A nanobody against a Pseudonocardiaceae carrier domain

The target was a carrier domain-containing protein from Pseudonocardiaceae, possibly a single domain of it. The site comprised a helical face and its flanking loops.

Target sequence: MPTPAFDSILLRHLRFAPDGQPLEPDASLRELGLDSMRSVELLFDLEDHYQVTLDEEALNAATFATPRSLYDAVLRAGGSESGALAS

Starting nanobody: QVQLAESGGGLVQPGGSLRLSCSASGGDIEFEGYGWYRQAPGKQRELVASIKTDEGGTTNYADSVKGRFTISRDNVEKRVYLEMNNLKPEDTAVYYCNAGKDYRFYWGQGTQVTVSS

The two are predicted to dock like this:
Amino acid sequence: MPTPAFDSILLRHLRFAPDGQPLEPDASLRELGLDSMRSVELLFDLEDHYQVTLDEEALNAATFATPRSLYDAVLRAGGSESGALAS
Amino acid sequence: QVQLAESGGGLVQPGGSLRLSCSASGGDIEFEGYGWYRQAPGKQRELVASIKTDEGGTTNYADSVKGRFTISRDNVEKRVYLEMNNLKPEDTAVYYCNAGKDYRFYWGQGTQVTVSS
């Protein structure tokens, strides 16, 4: 389940996300304005915050489909909320 | 097998111009977009400019370079260019070419741009 800390990072990169509303874990990130090029900056922010590196296997459209799938990829790469850098 | 190679970096005086070029080789991939990123010592890599490869060719620029830098591409030759005008010391960085397809990202090795009097 994505956390508020994860969601706040993700929201910075979504062009059409509504202000003040919770981000649905299974919402389409593409429909919220994330595209392949914007995903590069999001990836850098997530890797820096969680101190992980997503490998080639994790970098695909399924991973970037929803907040849940992206958060799960961060966890699979070894990220955790207890190990994350303070924002 | 995809390889990106940047060229055109160098030392230039403030107010000067440079043109970066990037070529993609090693595969028959139709990229969805190209980008130029830069990284100054001790800083995170940041977007400078990006361009989509579709018919519209939509571009995006960092605020700090708007009006001074222009990105363009040649889809047939799989090249992307960054025309940099009115360069400032703050533009000093390693510039990286990027190309993407289906959330797979390909990067060049970088080319140094130094703006100094």
């Amino acid at each position: 389940m994505p956390t508020p800390a994860f969601d706040s990072i993700l929201l910075r990169h979504l062009r059409f996300a509504p202000d003040g509303q919770p981000l649905e874990p299974d919402a389409s990130l593409r429909e919220l304005g994330l595209d392949s090029m914007r995903s590069v900056e999001l990836l850098f922010d997530l890797e820096d915050h969680y101190q992980v590196t997503l490998d080639e296997e994790a970098l695909n459209a399924a991973t970037f489909a929803t907040p849940r799938s992206l958060y799960d990829a961060v966890l699979r790469a070894g990220g955790s909320e207890s190990g994350a850098l303070a924002s | 097998q995809v390889q990106l190679a940047e060229s055109g970096g160098g030392l230039v005086q403030p107010g000067g111009s440079l043109r970066l070029s990037c070529s993609a080789s090693g595969g028959d991939i139709e990229f969805e977009g190209y980008g130029w990123y830069r990284q100054a010592p001790g800083k995170q890599r940041e977007l400078v400019a990006s361009i989509k490869t579709d018919e519209g060719g939509t571009t995006n620029y960092a605020d700090s370079v708007k009006g001074r830098f222009t990105i363009s591409r040649d889809n047939v030759e799989k090249r992307v260019y960054l025309e940099m005008n009115n360069l400032k010391p703050e533009d000093t960085a390693v510039y990286y070419c990027n190309a993407g397809k289906d959330y797979r990202f390909y990067w060049g090795q970088g080319t140094q741009v130094t703006v100094s009097s």

Numbering runs sequentially along each chain and follows no antibody scheme. At the start, the nanobody's framework residues Tyr37, Arg45, Leu47 and Trp107 covered target Val40, Glu41 and Phe44. Its CDR2 reached target Asp35, and its CDR3 lay around target Ser36 and Ser39. All structures and outcomes here were computed by a prediction model, and binding was never measured. Each step was made from, and compared with, the best design so far, called the reference.

1. With isoleucine in place of Glu32 and arginine in place of Tyr103, predicted affinity was far lower. In CDR3, Tyr103 had nestled among target Asp35, Ser36, Ser39, Asn60, Ala61 and Phe64, whereas Glu32 in CDR1 had only grazed Ser36. The variant could not be placed reliably, and the two mutations' effects could not be separated.

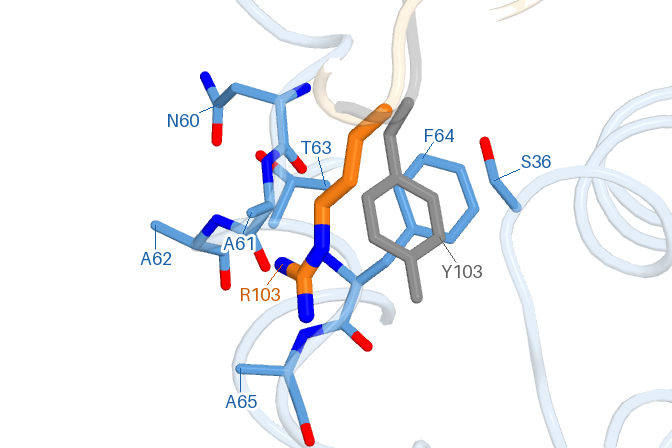
Arginine (new, orange) in place of Tyr103 (old, gray), laid onto the earlier pose, with target residues including Ser36, Asn60 and Phe64 in blue. Dashes in these pictures mark polar contacts in a single prediction; the discussion ignores those that don't recur across predictions.

2. Histidine in place of Phe105 was predicted to improve binding and was kept. The CDR3 phenylalanine had rested against target Ser39, Val40 and Leu43; histidine met Met37 and Val40 and hydrogen-bonded to the Ser36 backbone. Binder Asp102 and Tyr103 also gained hydrogen bonds to the target backbone, at Ala61 and Leu34 respectively. A smaller, polar ring probably suited this partly polar surface.

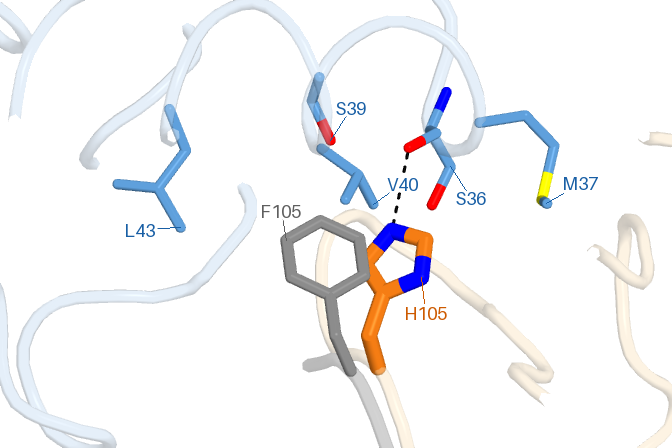
Histidine in place of Phe105, beside target Ser36, Met37, Ser39, Val40 and Leu43.

3. With glutamine in place of Gly100 and histidine in place of Tyr103, the modelled interface improved, and both were carried forward. Gln100 in CDR3 leaned on target Ser36 and Met37, which glycine had scarcely reached. His103 kept most of tyrosine's neighbours and hydrogen-bonded to target Ser39, but lost the Arg30 contact and the Leu34 backbone bond. Binder His105 exchanged its contacts with target Ser36 and Met37 for one with Ser39. This step alone could not apportion the gain.

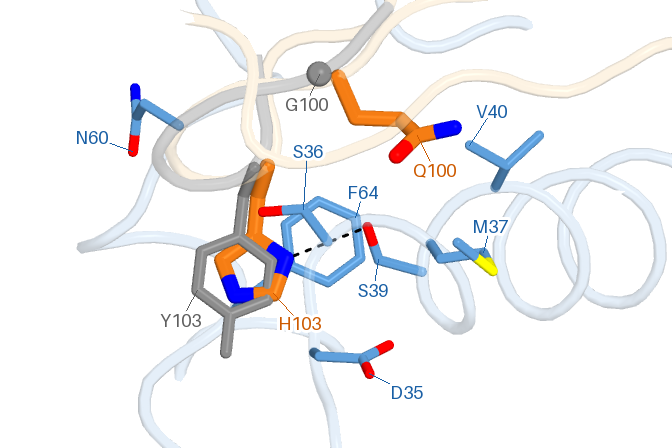
Glutamine in place of Gly100 and histidine in place of Tyr103, near target Ser36, Met37, Ser39 and Phe64.

4. Glutamate in place of Gln100 was predicted to diminish binding sharply. Glutamine had lain against target Ser36 and Met37, and the variant had no dependable binding mode. Since the side chains are nearly the same shape, charge was the likely cause, perhaps through repulsion from target Asp35.

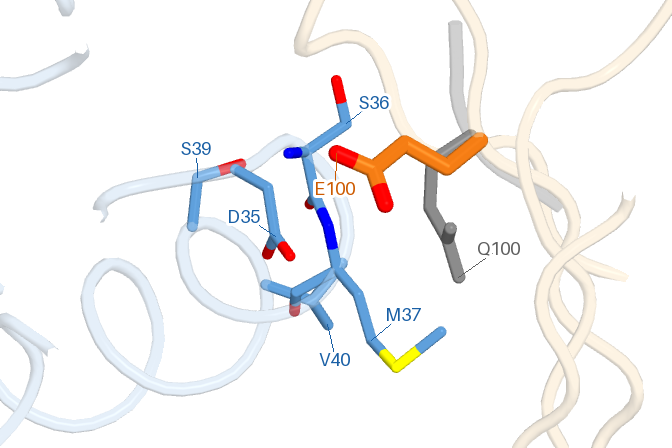
Glutamate in place of Gln100, laid onto the earlier pose, near target Asp35, Ser36 and Met37.

5. Alanine in place of Asp102, with phenylalanine in place of Arg104, gave much lower predicted affinity. Asp102 had made backbone hydrogen bonds to target Ser36 and Ala61, while Arg104 had merely brushed target Leu59. No trustworthy complex emerged, and either CDR3 mutation could have been responsible.

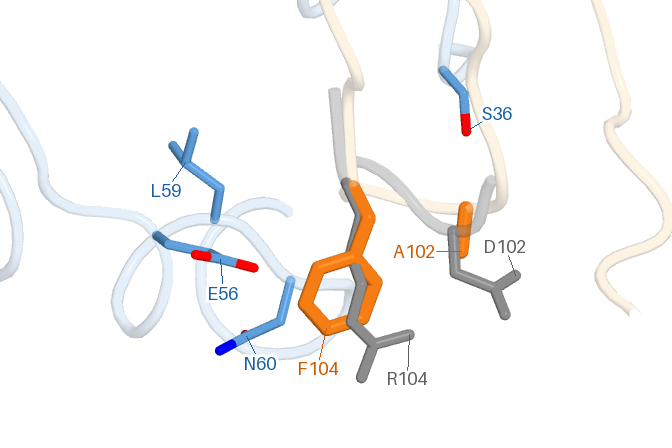
Alanine in place of Asp102 and phenylalanine in place of Arg104, laid onto the earlier pose, near target Ser36, Glu56 and Leu59.

6. Asparagine in place of His103 was predicted to impair binding severely. Histidine had spanned the target from Leu34 to Phe64, and without it the nanobody's placement became uncertain. Asparagine can mimic some of histidine's hydrogen bonds, so the missing ring probably mattered.

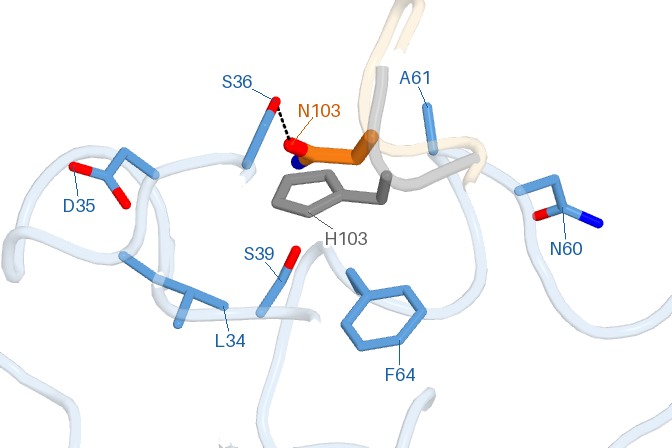
Asparagine in place of His103, near target Leu34, Ser39 and Phe64.

7. Tyrosine in place of His103 was predicted to boost binding, and this reversion became the reference. It gave up the hydrogen bond to target Ser39 but recovered the Arg30 contact and the Leu34 backbone bond, presumably through its longer reach. The design now differed from that of step 2 only by Gln100, which showed that glutamine was itself favourable.

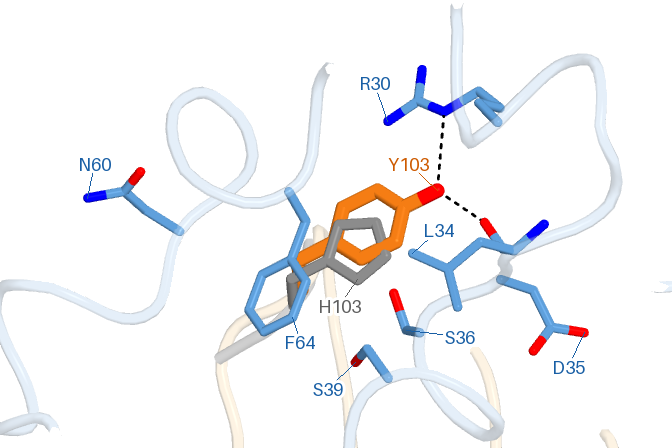
Tyrosine in place of His103, near target Arg30, Leu34, Ser39 and Phe64.

8. With glutamine in place of Tyr103, the modelled interface deteriorated badly. Tyrosine had fitted among target Arg30, Leu34, Ser39 and Phe64, whereas the variant found no convincing orientation. A flexible amide apparently could not stand in for a flat ring.

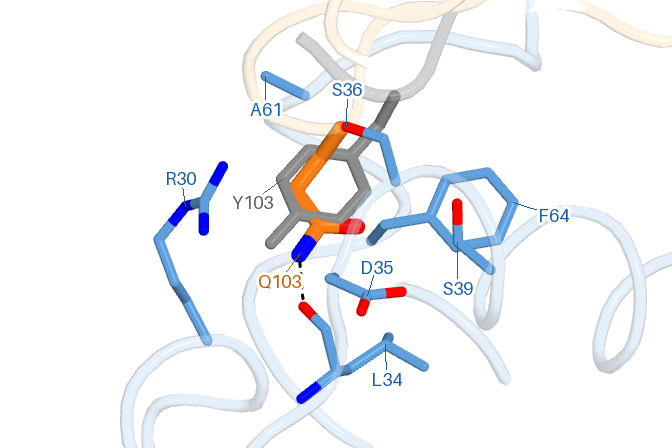
Glutamine in place of Tyr103, near target Arg30, Leu34 and Phe64.

9. Leucine in place of Asp102 and tyrosine in place of His105 left predicted affinity far lower. Tyr105 reproduced histidine's contacts, which by then included a hydrogen bond to target Ser39 and packing against Val40, Leu43 and Leu59. Leu102 kept the backbone bond to target Ser36 but lost that to Ala61. Binder Tyr103 and Arg104 also lost packing against target Leu34 and Asn60 respectively. CDR3 may have sat less snugly, through either mutation.

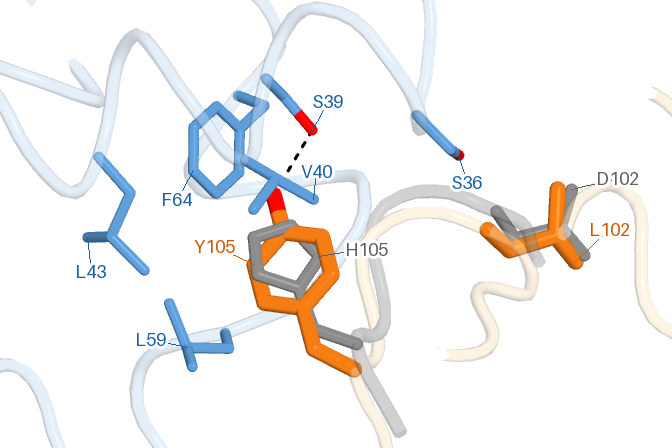
Leucine in place of Asp102 and tyrosine in place of His105, near target Ser36, Ser39, Leu43 and Leu59.

10. Isoleucine in place of Tyr103 was predicted to diminish binding greatly, and the complex could not be modelled with confidence. Isoleucine lacks both the ring that lay against target Phe64 and a hydroxyl to offer the Leu34 backbone, so hydrophobicity alone seemed insufficient.

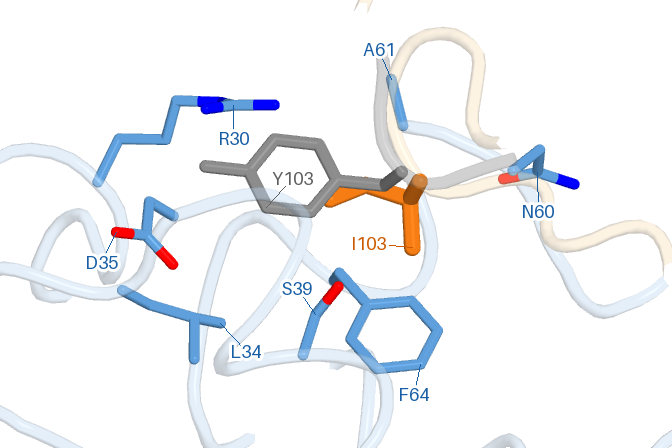
Isoleucine in place of Tyr103, near target Leu34, Asn60 and Phe64.

11. Aspartate in place of Glu32 left predicted affinity essentially unchanged, and the reference kept glutamate. Both acids hydrogen-bonded to target Ser36, which probably explained the tolerance. Aspartate added packing against that serine, while binder Arg104 lost its contact with target Asn60.

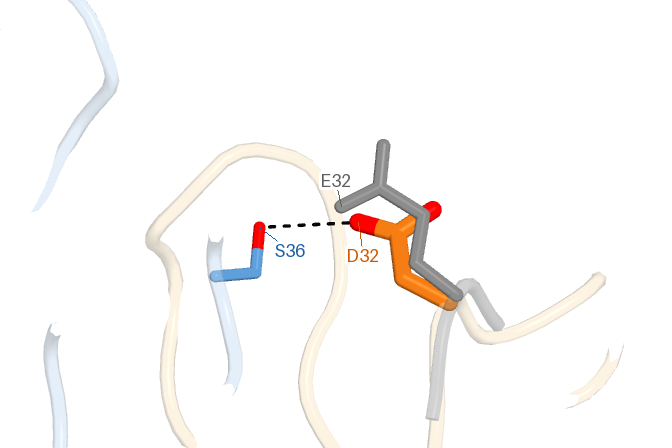
Aspartate in place of Glu32, beside target Ser36.

12. Tyrosines in place of Lys52 and Lys101 gave higher predicted affinity, and both entered the reference. In CDR2, Tyr52 traded lysine's salt bridge with target Asp35 for a hydrogen bond and packing, while staying against Met37. Position 101 only skimmed target Ser36 before and after, but its neighbour Asp102 gained a salt bridge to target Arg30. The direct contacts pointed to Tyr52, although an indirect contribution from Tyr101 could not be excluded.

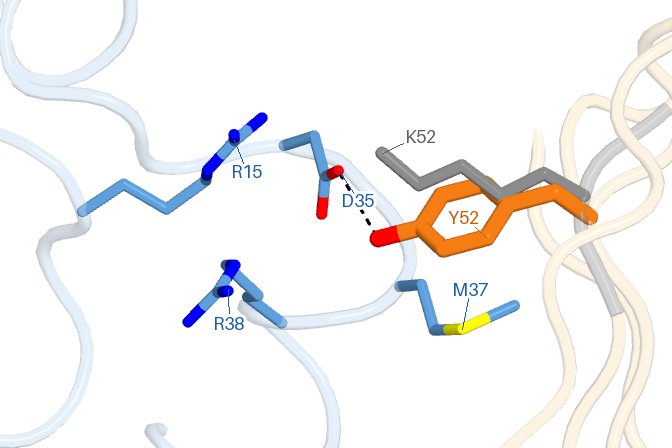
Tyrosine in place of Lys52, near target Arg15, Asp35, Met37 and Arg38.

13. With threonine in place of Tyr103, predicted affinity was much lower, and the nanobody had no well-defined position. In the reference, tyrosine hydrogen-bonded to both target Arg30 and the Leu34 backbone. Threonine also carries a hydroxyl, but was presumably too short to reach them.

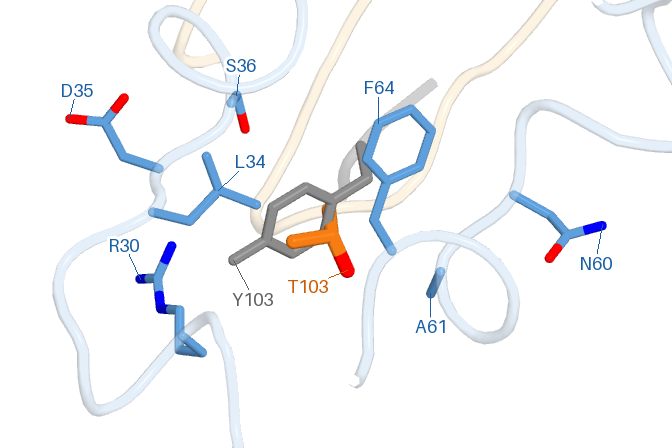
Threonine in place of Tyr103, near target Arg30, Leu34 and Ser36.

14. Aspartate in place of Tyr103 was predicted to impair binding heavily. No reliable arrangement replaced tyrosine's contacts, although target Arg30 offered a possible charge partner. Losing the ring and bringing an acid near target Asp35 may both have been costly.

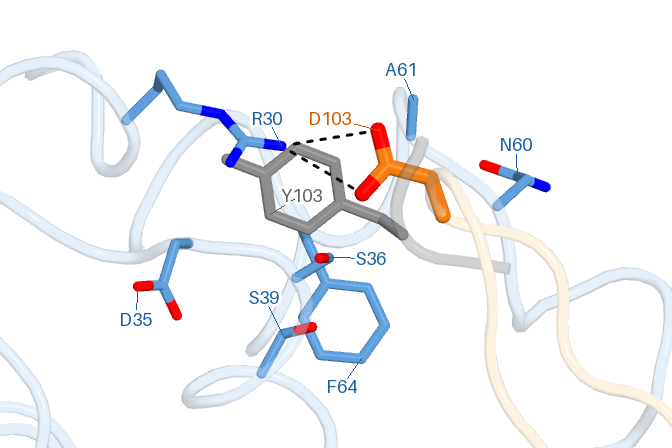
Aspartate in place of Tyr103, near target Arg30, Asp35 and Phe64.

15. With leucine in place of Tyr103, the modelled interface deteriorated markedly. This variant could still be placed: leucine touched target Arg30, Asp35, Ala61 and Phe64 and kept the backbone bond to Ser36. However, it lost packing against target Leu34, Ser36, Ser39 and Asn60, along with tyrosine's side-chain hydrogen bonds. It appeared to fill only part of the pocket.

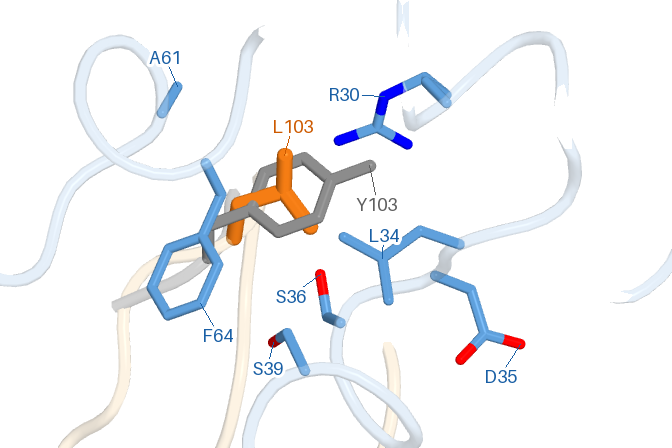
Leucine in place of Tyr103, near target Arg30, Asp35, Ala61 and Phe64.

16. Proline in place of Tyr52, together with arginine in place of Tyr103, was predicted to diminish binding drastically. The mutations removed the ring lying on target Asp35 and Met37 and the ring between target Leu34 and Phe64, leaving no credible complex. Arginine might have repelled target Arg30, and proline might have distorted CDR2, but neither was tested alone.

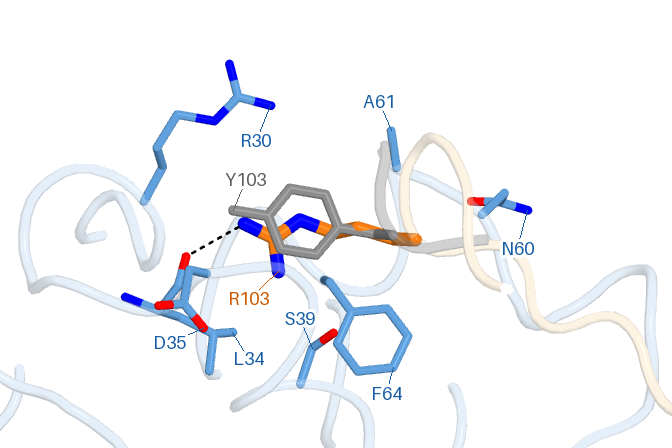
Arginine in place of Tyr103, near target Arg30, Leu34, Asp35 and Phe64.

17. Aspartate in place of Glu32 with valine in place of Gln100 left predicted binding about level, so the reference stood. Asp32 kept the hydrogen bond to target Ser36, and Val100 still covered target Ser36 and Met37, though not Val40. Binder His105 gained contact with target Leu59, while binder Tyr37 lost its hydrogen bond to target Glu41 and binder Ser50 parted from target Met37. Neutral bulk at position 100 seemed to matter more than the amide.

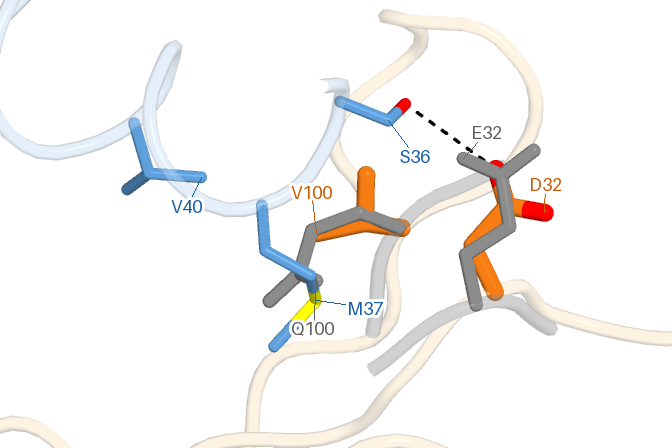
Aspartate in place of Glu32 and valine in place of Gln100, near target Ser36, Met37 and Val40.

The best design was that of step 12, whose predicted affinity was far higher than the starting nanobody's and whose interface was modelled with confidence. It carried Tyr52, Gln100, Tyr101 and His105, with the original Tyr103 restored.

Final nanobody: QVQLAESGGGLVQPGGSLRLSCSASGGDIEFEGYGWYRQAPGKQRELVASIYTDEGGTTNYADSVKGRFTISRDNVEKRVYLEMNNLKPEDTAVYYCNAQYDYRHYWGQGTQVTVSS

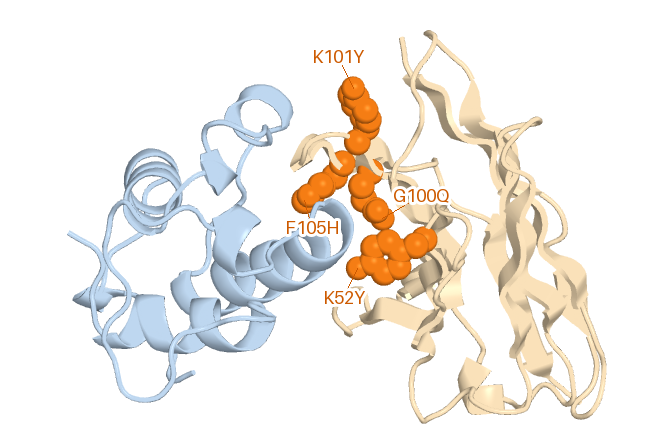
The final complex, with the target pale blue, the nanobody pale orange and side chains that differ from the start as orange spheres.

Above all, the predictions favoured tyrosine at binder position 103, filling the pocket lined by target Leu34, Ser39, Asn60, Ala61 and Phe64 and hydrogen-bonding to Arg30 and the Leu34 backbone. Histidine was a workable second choice. They also favoured a neutral side chain at 100 over target Ser36 and Met37, and a small polar ring at 105 beside target Ser39 and Val40. Tyrosines at 52 and 101 were favoured as a pair, with Tyr52 covering target Asp35 and Met37. Either acid served at 32. The framework, never mutated, supplied Tyr37 and Trp107 against the target's hydrophobic Val40 and Phe44.

The predictions argued against non-aromatic residues at binder position 103 and a negative charge at 100. They also suggested keeping Asp102, which linked CDR3 to target Arg30, Ser36 and Ala61, although it was only ever replaced alongside another mutation.